Q: The target is an RNase H type-1 domain-containing protein from Eubacteriales.

Target sequence: MRVDIYITSQFTGRVTRGHGVYGIVLVTEINGKKYAKAHMAGWNDISYQKLSARAVVDAIQCMNTSAQVVIHLDNAYAEHMAKKGSADGNAYSELWSTFYKKSKEMEQVKVERCSKHEYTEYLHQRMRERQYTVTCVPIHLHN

Starting minibinder: MKRFIEGNYRIDYDTKNLNEEEKEFLKEMLSDLKELIRSGASRALVRKMLEAIPFFLGNVSFSEL

Computed backbone of the complex, before any changes:
């Protein structure tokens, strides 16, 4: 099974201490039809880098089975750390180590940079509705 | 306990831990599975669908005959 994971985040305030929200859509396609689930979370008093790491950890933690995974990240810091494969000597090393450990349970994990995707507006609308506590909930997509 | 039967496939499943939105999503996936089997899809493609259901609906109990 192949799963594409799309992340969109919004952050306000100081880079070192602000408020952020991220939305995650996990998609698979079977016989030309897409099936999806969504996960969203909001954080107060958090750095931009920590928010980005939490988004990537939450994304891979939505995997309840081994699969071929492609993660479409929305920022360069997260892309760099996700591809690095080791948290040694880096901030938020416990978060990144959690990501690497879960990634080893997958058949494959690829990371790509994507700042805007077909789910960006769906996630922005959910953020405007302030429904930030959504854990891996199935969603309907247009095909 | 509920039962899905189509062609040579017999699957028991339980929806007691699903909310109404999840039940509706399961109905859609089972309808799509039925159409796959009726169209003569390979066992590998049908298996992919059977694996996808618990990925999206982690609270469904699912067993194949």
């Amino acid at each position: 099974m192949r799963v594409d994971i799309y992340i969109t985040s919004q952050f306000t305030g100081r880079v070192t201490r602000g408020h952020g929200v991220y939305g995650i859509v996990l998609v698979t396609e079977i016989n030309g039809k897409k099936y999806a689930k969504a996960h969203m979370a909001g954080w107060n008093d958090i750095s931009y880098q920590k928010l980005s790491a939490r988004a990537v950890v939450d994304a891979i933690q939505c995997m309840n089975t081994s699969a071929q995974v492609v993660i479409h990240l929305d920022n360069a810091y997260a892309e760099h750390m996700a591809k690095k494969g080791s948290a040694d000597g880096n901030a938020y090393s416990e978060l990144w180590s959690t990501f690497y450990k879960k990634s080893k349970e997958m058949e494959q994990v690829k990371v790509e940079r994507c700042s805007k995707h077909e789910y960006t507006e769906y996630l922005h609308q959910r953020m405007r509705e302030r429904q930030y506590t959504v854990t891996c909930v199935p969603i309907h997509l247009h095909n | 306990m509920k039962r899905f039967i189509e062609g040579n496939y017999r699957i028991d499943y339980d929806t007691k831990n699903l909310n109404e939105e999840e039940k509706e999503f399961l109905k859609e996936m089972l309808s799509d599975l039925k159409e796959l089997i009726r169209s003569g899809a390979s066992r590998a493609l049908v298996r992919k669908m059977l694996e996808a259901i618990p990925f999206f609906l982690g609270n469904v109990s699912f067993s194949e005959l």

A: Every structure and effect described here comes from computational prediction rather than measurement.

Q: Does L36S+K48N+P54Y lose or gain affinity relative to the starting design?

A: It is predicted to lose a great deal. The binder's Leu36 rests against the target's Asn31, which the shorter serine hardly reaches, and binder Met49 loses its contact with target Tyr35. The new Tyr54 keeps a backbone hydrogen bond to target Asn64 and adds contact with Thr65, while position 48 only grazes the target either way. Thinner nonpolar contact may explain the loss.

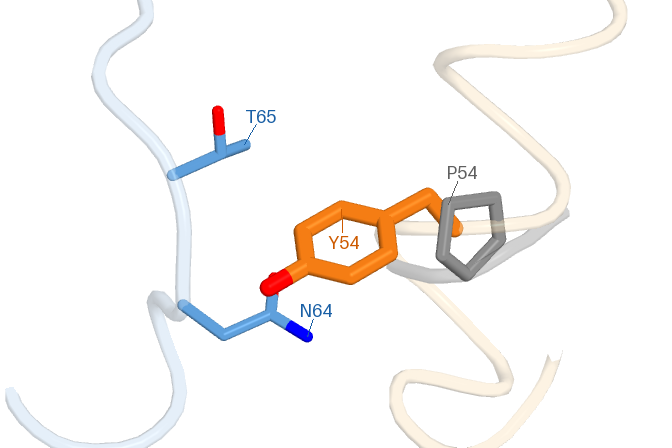
P54Y beside target Asn64 and Thr65, with the old side chain gray, the new one orange and target residues blue. Each close-up shows one of several predicted models, with close polar atoms joined by dashes; the text follows the consensus of the predictions, so the two can differ.

Q: Does M29L+L36Y+F56Y weaken or strengthen the binder's grip?

A: It weakens the predicted grip sharply, leaving no reliable placement on the target. Originally, binder Met29 lies against target Tyr35, Leu36 against Asn31, and Phe56 against Thr28, Tyr35, Ala36 and Lys37. Burying a new hydroxyl at position 56 could be costly, but any of the mutations might be responsible.

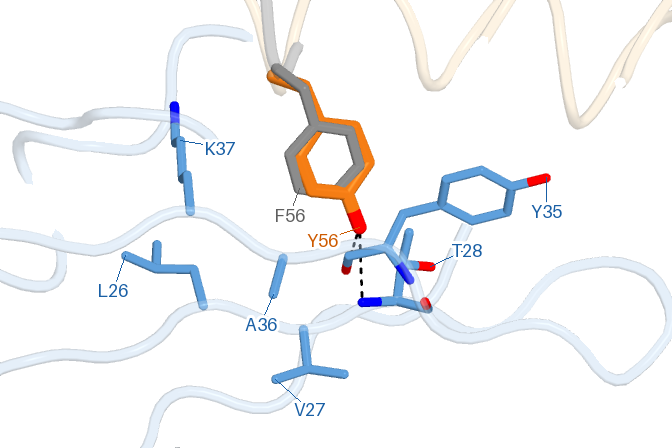
F56Y with target Leu26, Thr28, Tyr35, Ala36 and Lys37.

Q: Say whether L36M+A52E+F56Y hurts or helps binding.

A: It hurts badly in the prediction, and the complex is too uncertain to read new contacts from. Binder Leu36 and Phe56 are both replaced again, and Ala52, which sits just within reach of target Met1 and Ile30, becomes charged. Those greasy neighbours would offer a carboxylate little compensation for shedding water.

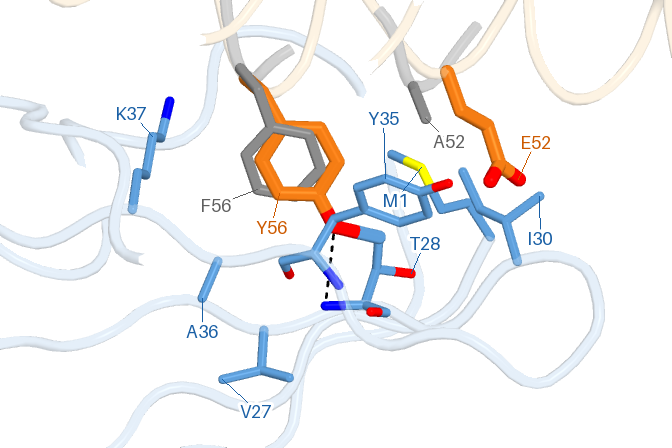
F56Y and A52E among target Met1, Thr28, Ile30, Tyr35 and Lys37.

Q: What does F25Y+L57F+S61T do to binding?

A: It strengthens predicted binding, and this design becomes the running best. In the binder's first helix, Phe25 lies against target Tyr35 and Pro138. Tyrosine keeps both, reaches Ile139 and His140, and hydrogen bonds to the backbone of Ala36 and Ile139, so its hydroxyl appears to find ready partners. In a binder loop, Phe57 settles against target Pro138, which leucine only brushed, while position 61 stays off the interface. These gains seem to outweigh losing binder Pro54's hydrogen bond to Asn64 and Phe56's contact with Thr28.

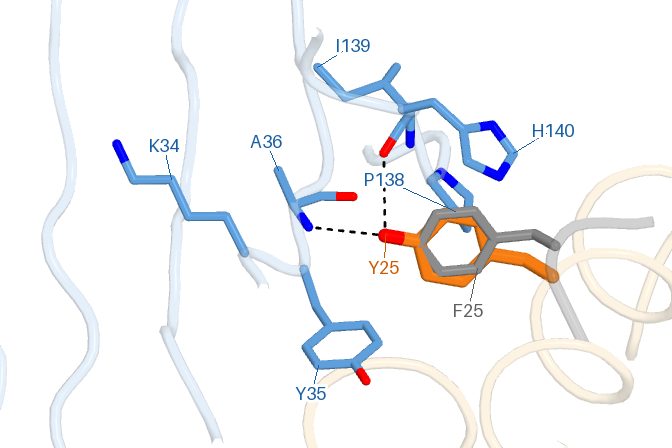
F25Y with target Tyr35, Ala36, Pro138, Ile139 and His140.

Q: Does L18Y+Y25M+K48L lose or gain affinity against the running best?

A: It loses predicted affinity. The binder's Met25 touches target Tyr35, Ala36 and Lys37, but gives up tyrosine's hydrogen bonds and its reach to Pro138, Ile139 and His140. Binder Glu28 also lets go of His140, although Glu22 gains a salt bridge to target Lys37. Positions 18 and 48 contribute little contact before or after, so the missing tyrosine is the likeliest cause.

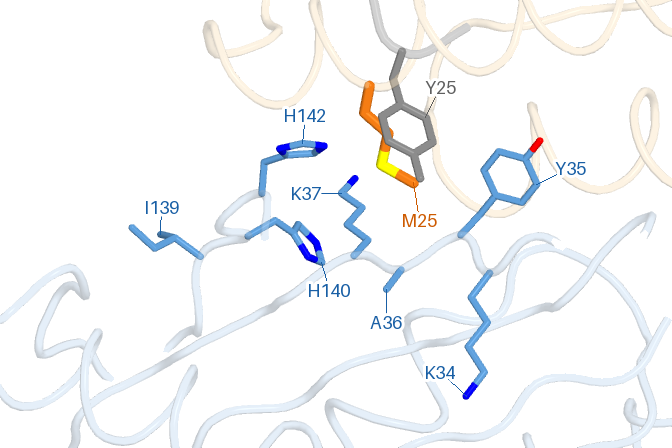
Y25M near target Tyr35, Ala36, Lys37, Ile139 and His140.

Q: Is the grip weaker or stronger with E22D+E28A+M49Q?

A: It is modelled as far weaker, with no dependable binding arrangement. In the running best, binder Glu22 leans on target Pro138, Glu28 hydrogen bonds to His140, and Met49, in the second helix, lies against Ile30 and Tyr35. Alanine cannot make that side-chain bond, and glutamine brings a polar amide to a patch that probably prefers methionine.

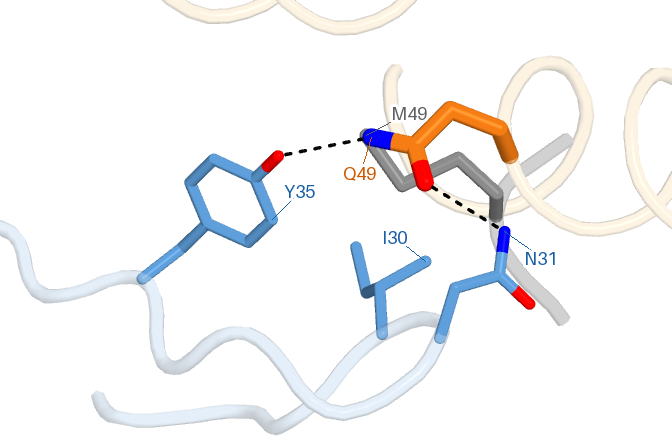
M49Q beside target Ile30, Asn31 and Tyr35.

Q: Does E51Q+P54V+G58P hurt or help?

A: It helps predicted binding, and these mutations join the running best. The contacts explain little. Binder Gln51 only skims target Met1, as glutamate did, and Val54 and Pro58 just brush Asn64. Binder Ala52 gains contact with target Ile30, while Glu28 and Asp32 lose some packing against His140 and Lys33, respectively. Removing a helical proline and stiffening a loop might steady the binder's shape, but that is an inference.

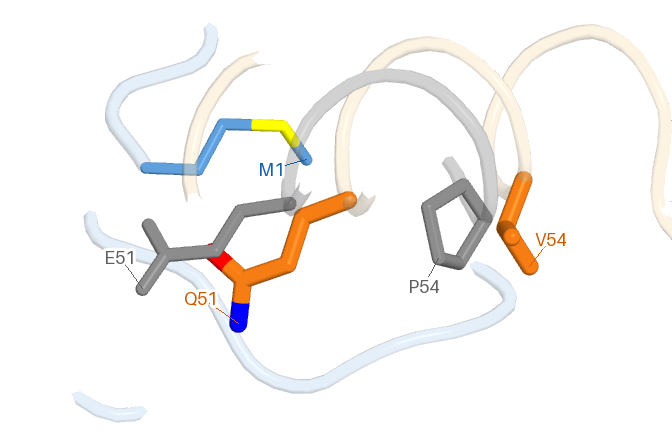
P54V and E51Q with target Met1.

Q: What does I11V+N17G+A44K do to binding?

A: Nothing notable; predicted binding holds steady and the running best stays. None of these binder positions has lasting contact with the target, before or after. Elsewhere, binder Tyr25 loses its hold on target Ile139 and Glu22 leaves Pro138 to hydrogen bond with Thr135, while Phe57 meets Cys136. These shifts may roughly cancel.

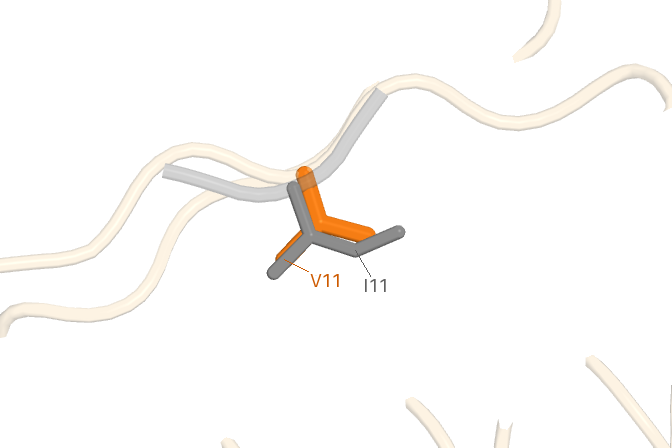
I11V, with no target residue near enough to draw.

Q: Is affinity lost or gained with L36N+M49G+F56N?

A: The prediction is a large loss, and the binder finds no convincing position. Three of its hydrophobic side chains disappear together: Leu36 from target Asn31, Met49 from Ile30 and Tyr35, and Phe56 from the strand surface around Thr28 and Tyr35. Two small amides and a glycine probably cannot cover that area.

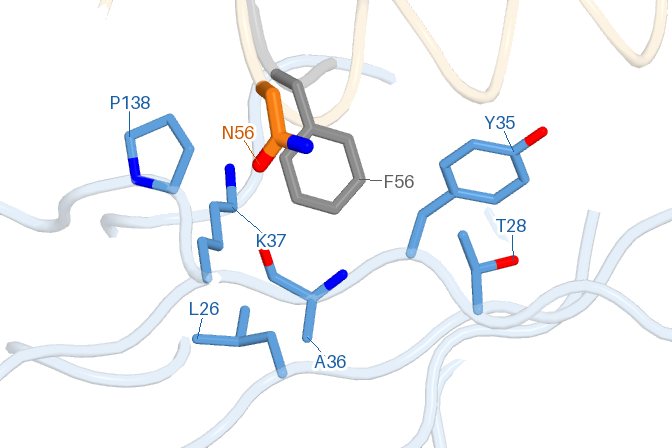
F56N with target Leu26, Thr28, Tyr35, Ala36 and Lys37.

Q: Does E22A+E28T+A52Y weaken or strengthen the grip?

A: It weakens the computed grip greatly. Binder Ala22 no longer reaches target Pro138, and Thr28 lacks glutamate's salt bridge to Lys33 and hydrogen bond to His140. The bulky Tyr52 adds target Met1 and Thr28 to alanine's contact with Ile30. However, binder Leu36 and Leu45 leave Asn31 and Phe55 leaves Leu26, suggesting that the larger ring pushes its neighbours out of place.

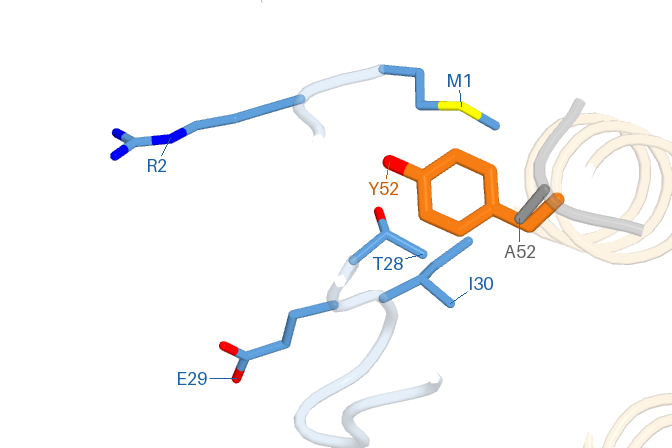
A52Y beside target Met1, Thr28 and Ile30.

Q: Say whether Y25I+L45Q+A52V hurts or helps.

A: It hurts, according to the prediction. Binder Ile25 keeps target Pro138, Ile139 and His140 but loses Tyr35 and tyrosine's hydrogen bonds, and Gln45 abandons leucine's contact with Asn31. Val52 reaches target Met1 and Thr28 as well as Ile30. As with tyrosine there, binder Leu36 and Phe55 lose contacts, which again hints at crowding. Binder Glu28's salt bridge also goes.

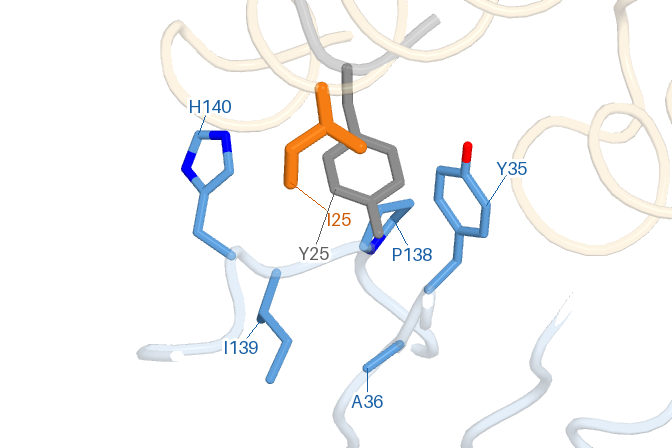
Y25I with target Tyr35, Ala36, Pro138, Ile139 and His140.

Q: What happens to binding with E22K+Y25F+P58Q?

A: It is expected to weaken. Binder Phe25 retains target Tyr35 and Pro138, but without the hydroxyl it loses the backbone hydrogen bonds, along with contact to Ile139 and His140. Lys22 stays against target Pro138 and adds a hydrogen bond to the Cys136 backbone, while Gln58, like proline, only grazes Asn64. This supports a role for the hydroxyl, though losing the loop proline may also matter.

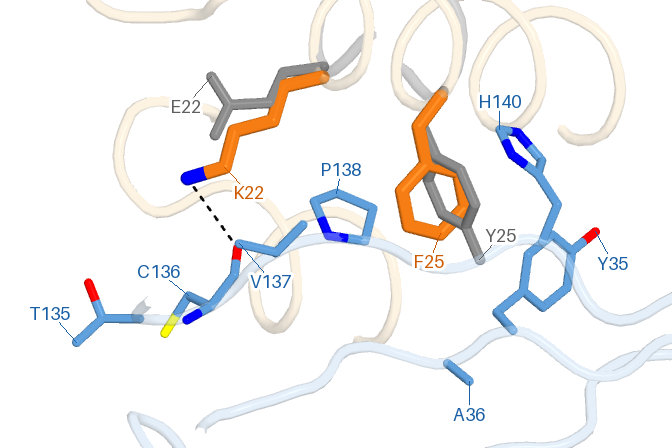
Y25F and E22K near target Tyr35, Ala36, Cys136, Pro138 and His140.

Q: Does Y25N+D32E+F56G lose or gain affinity?

A: It loses heavily in the prediction, which yields no trustworthy complex. The binder gives up the rings of Tyr25 and Phe56, both of which lie against target Tyr35. Its Asp32 forms a salt bridge with target Lys33 and a hydrogen bond with Tyr35; glutamate keeps the charge, but its extra length may not suit that spacing.

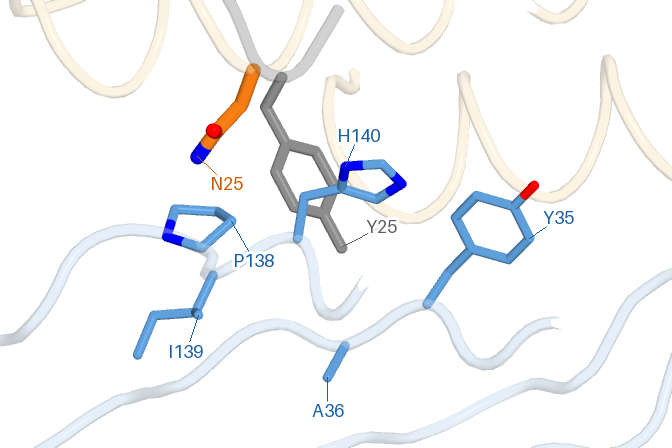
Y25N among target Tyr35, Ala36, Pro138, Ile139 and His140.

Q: Does E28K+L36I+M49V loosen or tighten the grip?

A: It loosens the predicted grip considerably. Charge reversal at binder position 28 removes the salt bridge to target Lys33 and the hydrogen bond to His140. Binder Ile36 scarcely meets Asn31, Val49 loses Tyr35 and only skims Ile30, and Ala52 slips off Ile30 too. Both replacements remain hydrophobic, so shape and reach seem to matter as well.

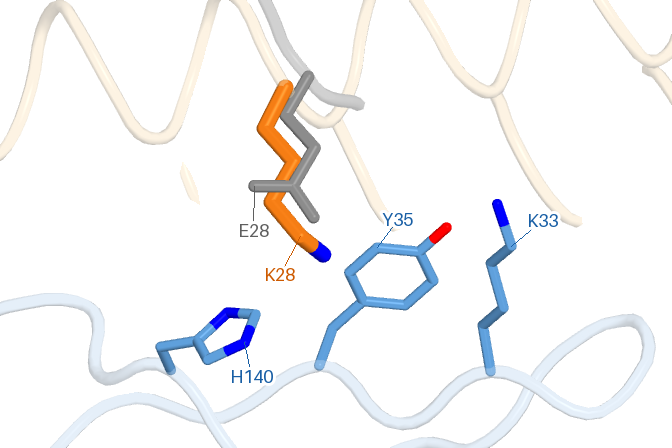
E28K with target Lys33, Tyr35 and His140.

Q: Does E22K+Y25W+F56W hurt or help binding?

A: It hurts modelled binding severely. Binder Trp25 touches target Tyr35, Pro138 and His140 but loses Ile139 and tyrosine's hydrogen bonds. Trp56 keeps phenylalanine's partners and adds target Leu26, while Lys22 adds Val137. The contacts alone do not explain so large a drop; the bigger rings may fit with strain.

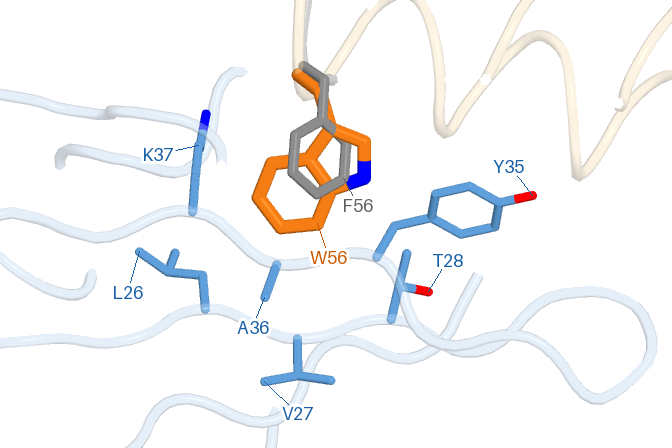
F56W against target Leu26, Thr28, Tyr35, Ala36 and Lys37.

Q: What does Y25L+A52L+F56R do to binding?

A: Predicted binding falls steeply, and the binder's placement becomes unclear. Its Leu25 cannot supply tyrosine's hydrogen bonds, Leu52 adds bulk next to target Ile30, and Arg56 puts a positive charge near target Lys37, where a nonpolar ring sat. Each is a plausible liability.

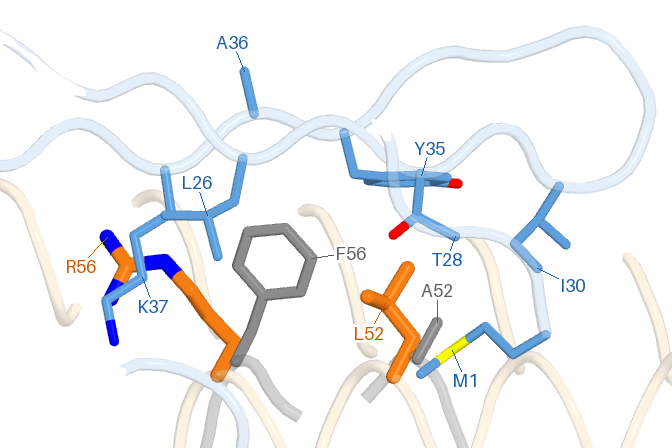
F56R and A52L near target Met1, Thr28, Ile30, Tyr35 and Lys37.

Q: Which design comes out best overall?

A: The one combining F25Y+L57F+S61T with E51Q+P54V+G58P. It has a confidently modelled interface and is predicted to bind far better than the start.

Final sequence: MKRFIEGNYRIDYDTKNLNEEEKEYLKEMLSDLKELIRSGASRALVRKMLQAIVFFFPNVTFSEL

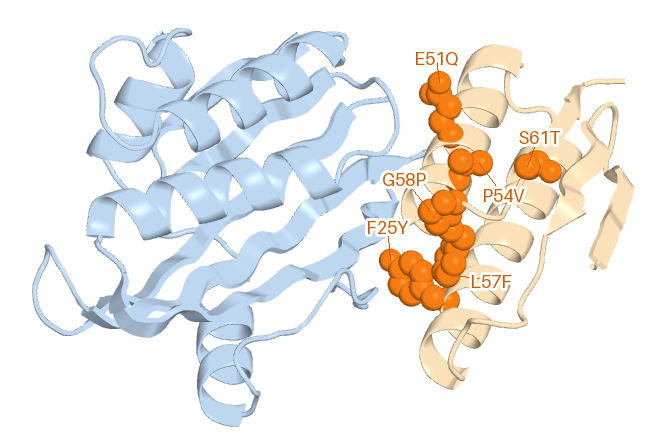
The whole final complex, with the target pale blue, the binder pale orange and side chains that differ from the start as orange spheres.

Q: What does this target want from a binder?

A: The predictions favor hydrophobic cover over the target's strands, edged by polar bonds. Binder Phe56 covers target Thr28, Tyr35, Ala36 and Lys37. Phe55, never varied, spans Met1, Val3, Leu26, Lys37 and Met63 and makes backbone hydrogen bonds to Lys37 and Asn64. Methionines at binder positions 29 and 49 meet target Tyr35, and leucines at 36 and 45 meet Asn31.

At binder position 25 they favor tyrosine, whose ring meets target Tyr35 and Pro138 and whose hydroxyl can reach the target backbone. They also favor acidic Glu28 and Asp32 facing target Lys33, a small alanine at 52, and possibly valine at 54 with proline at 58.

Since mutations always come in groups, no single effect is certain. Still, the predictions argue against replacing binder Tyr25, Leu36, Met49 or Phe56, even with similar residues, against removing the negative charge at 28, and against enlarging Ala52.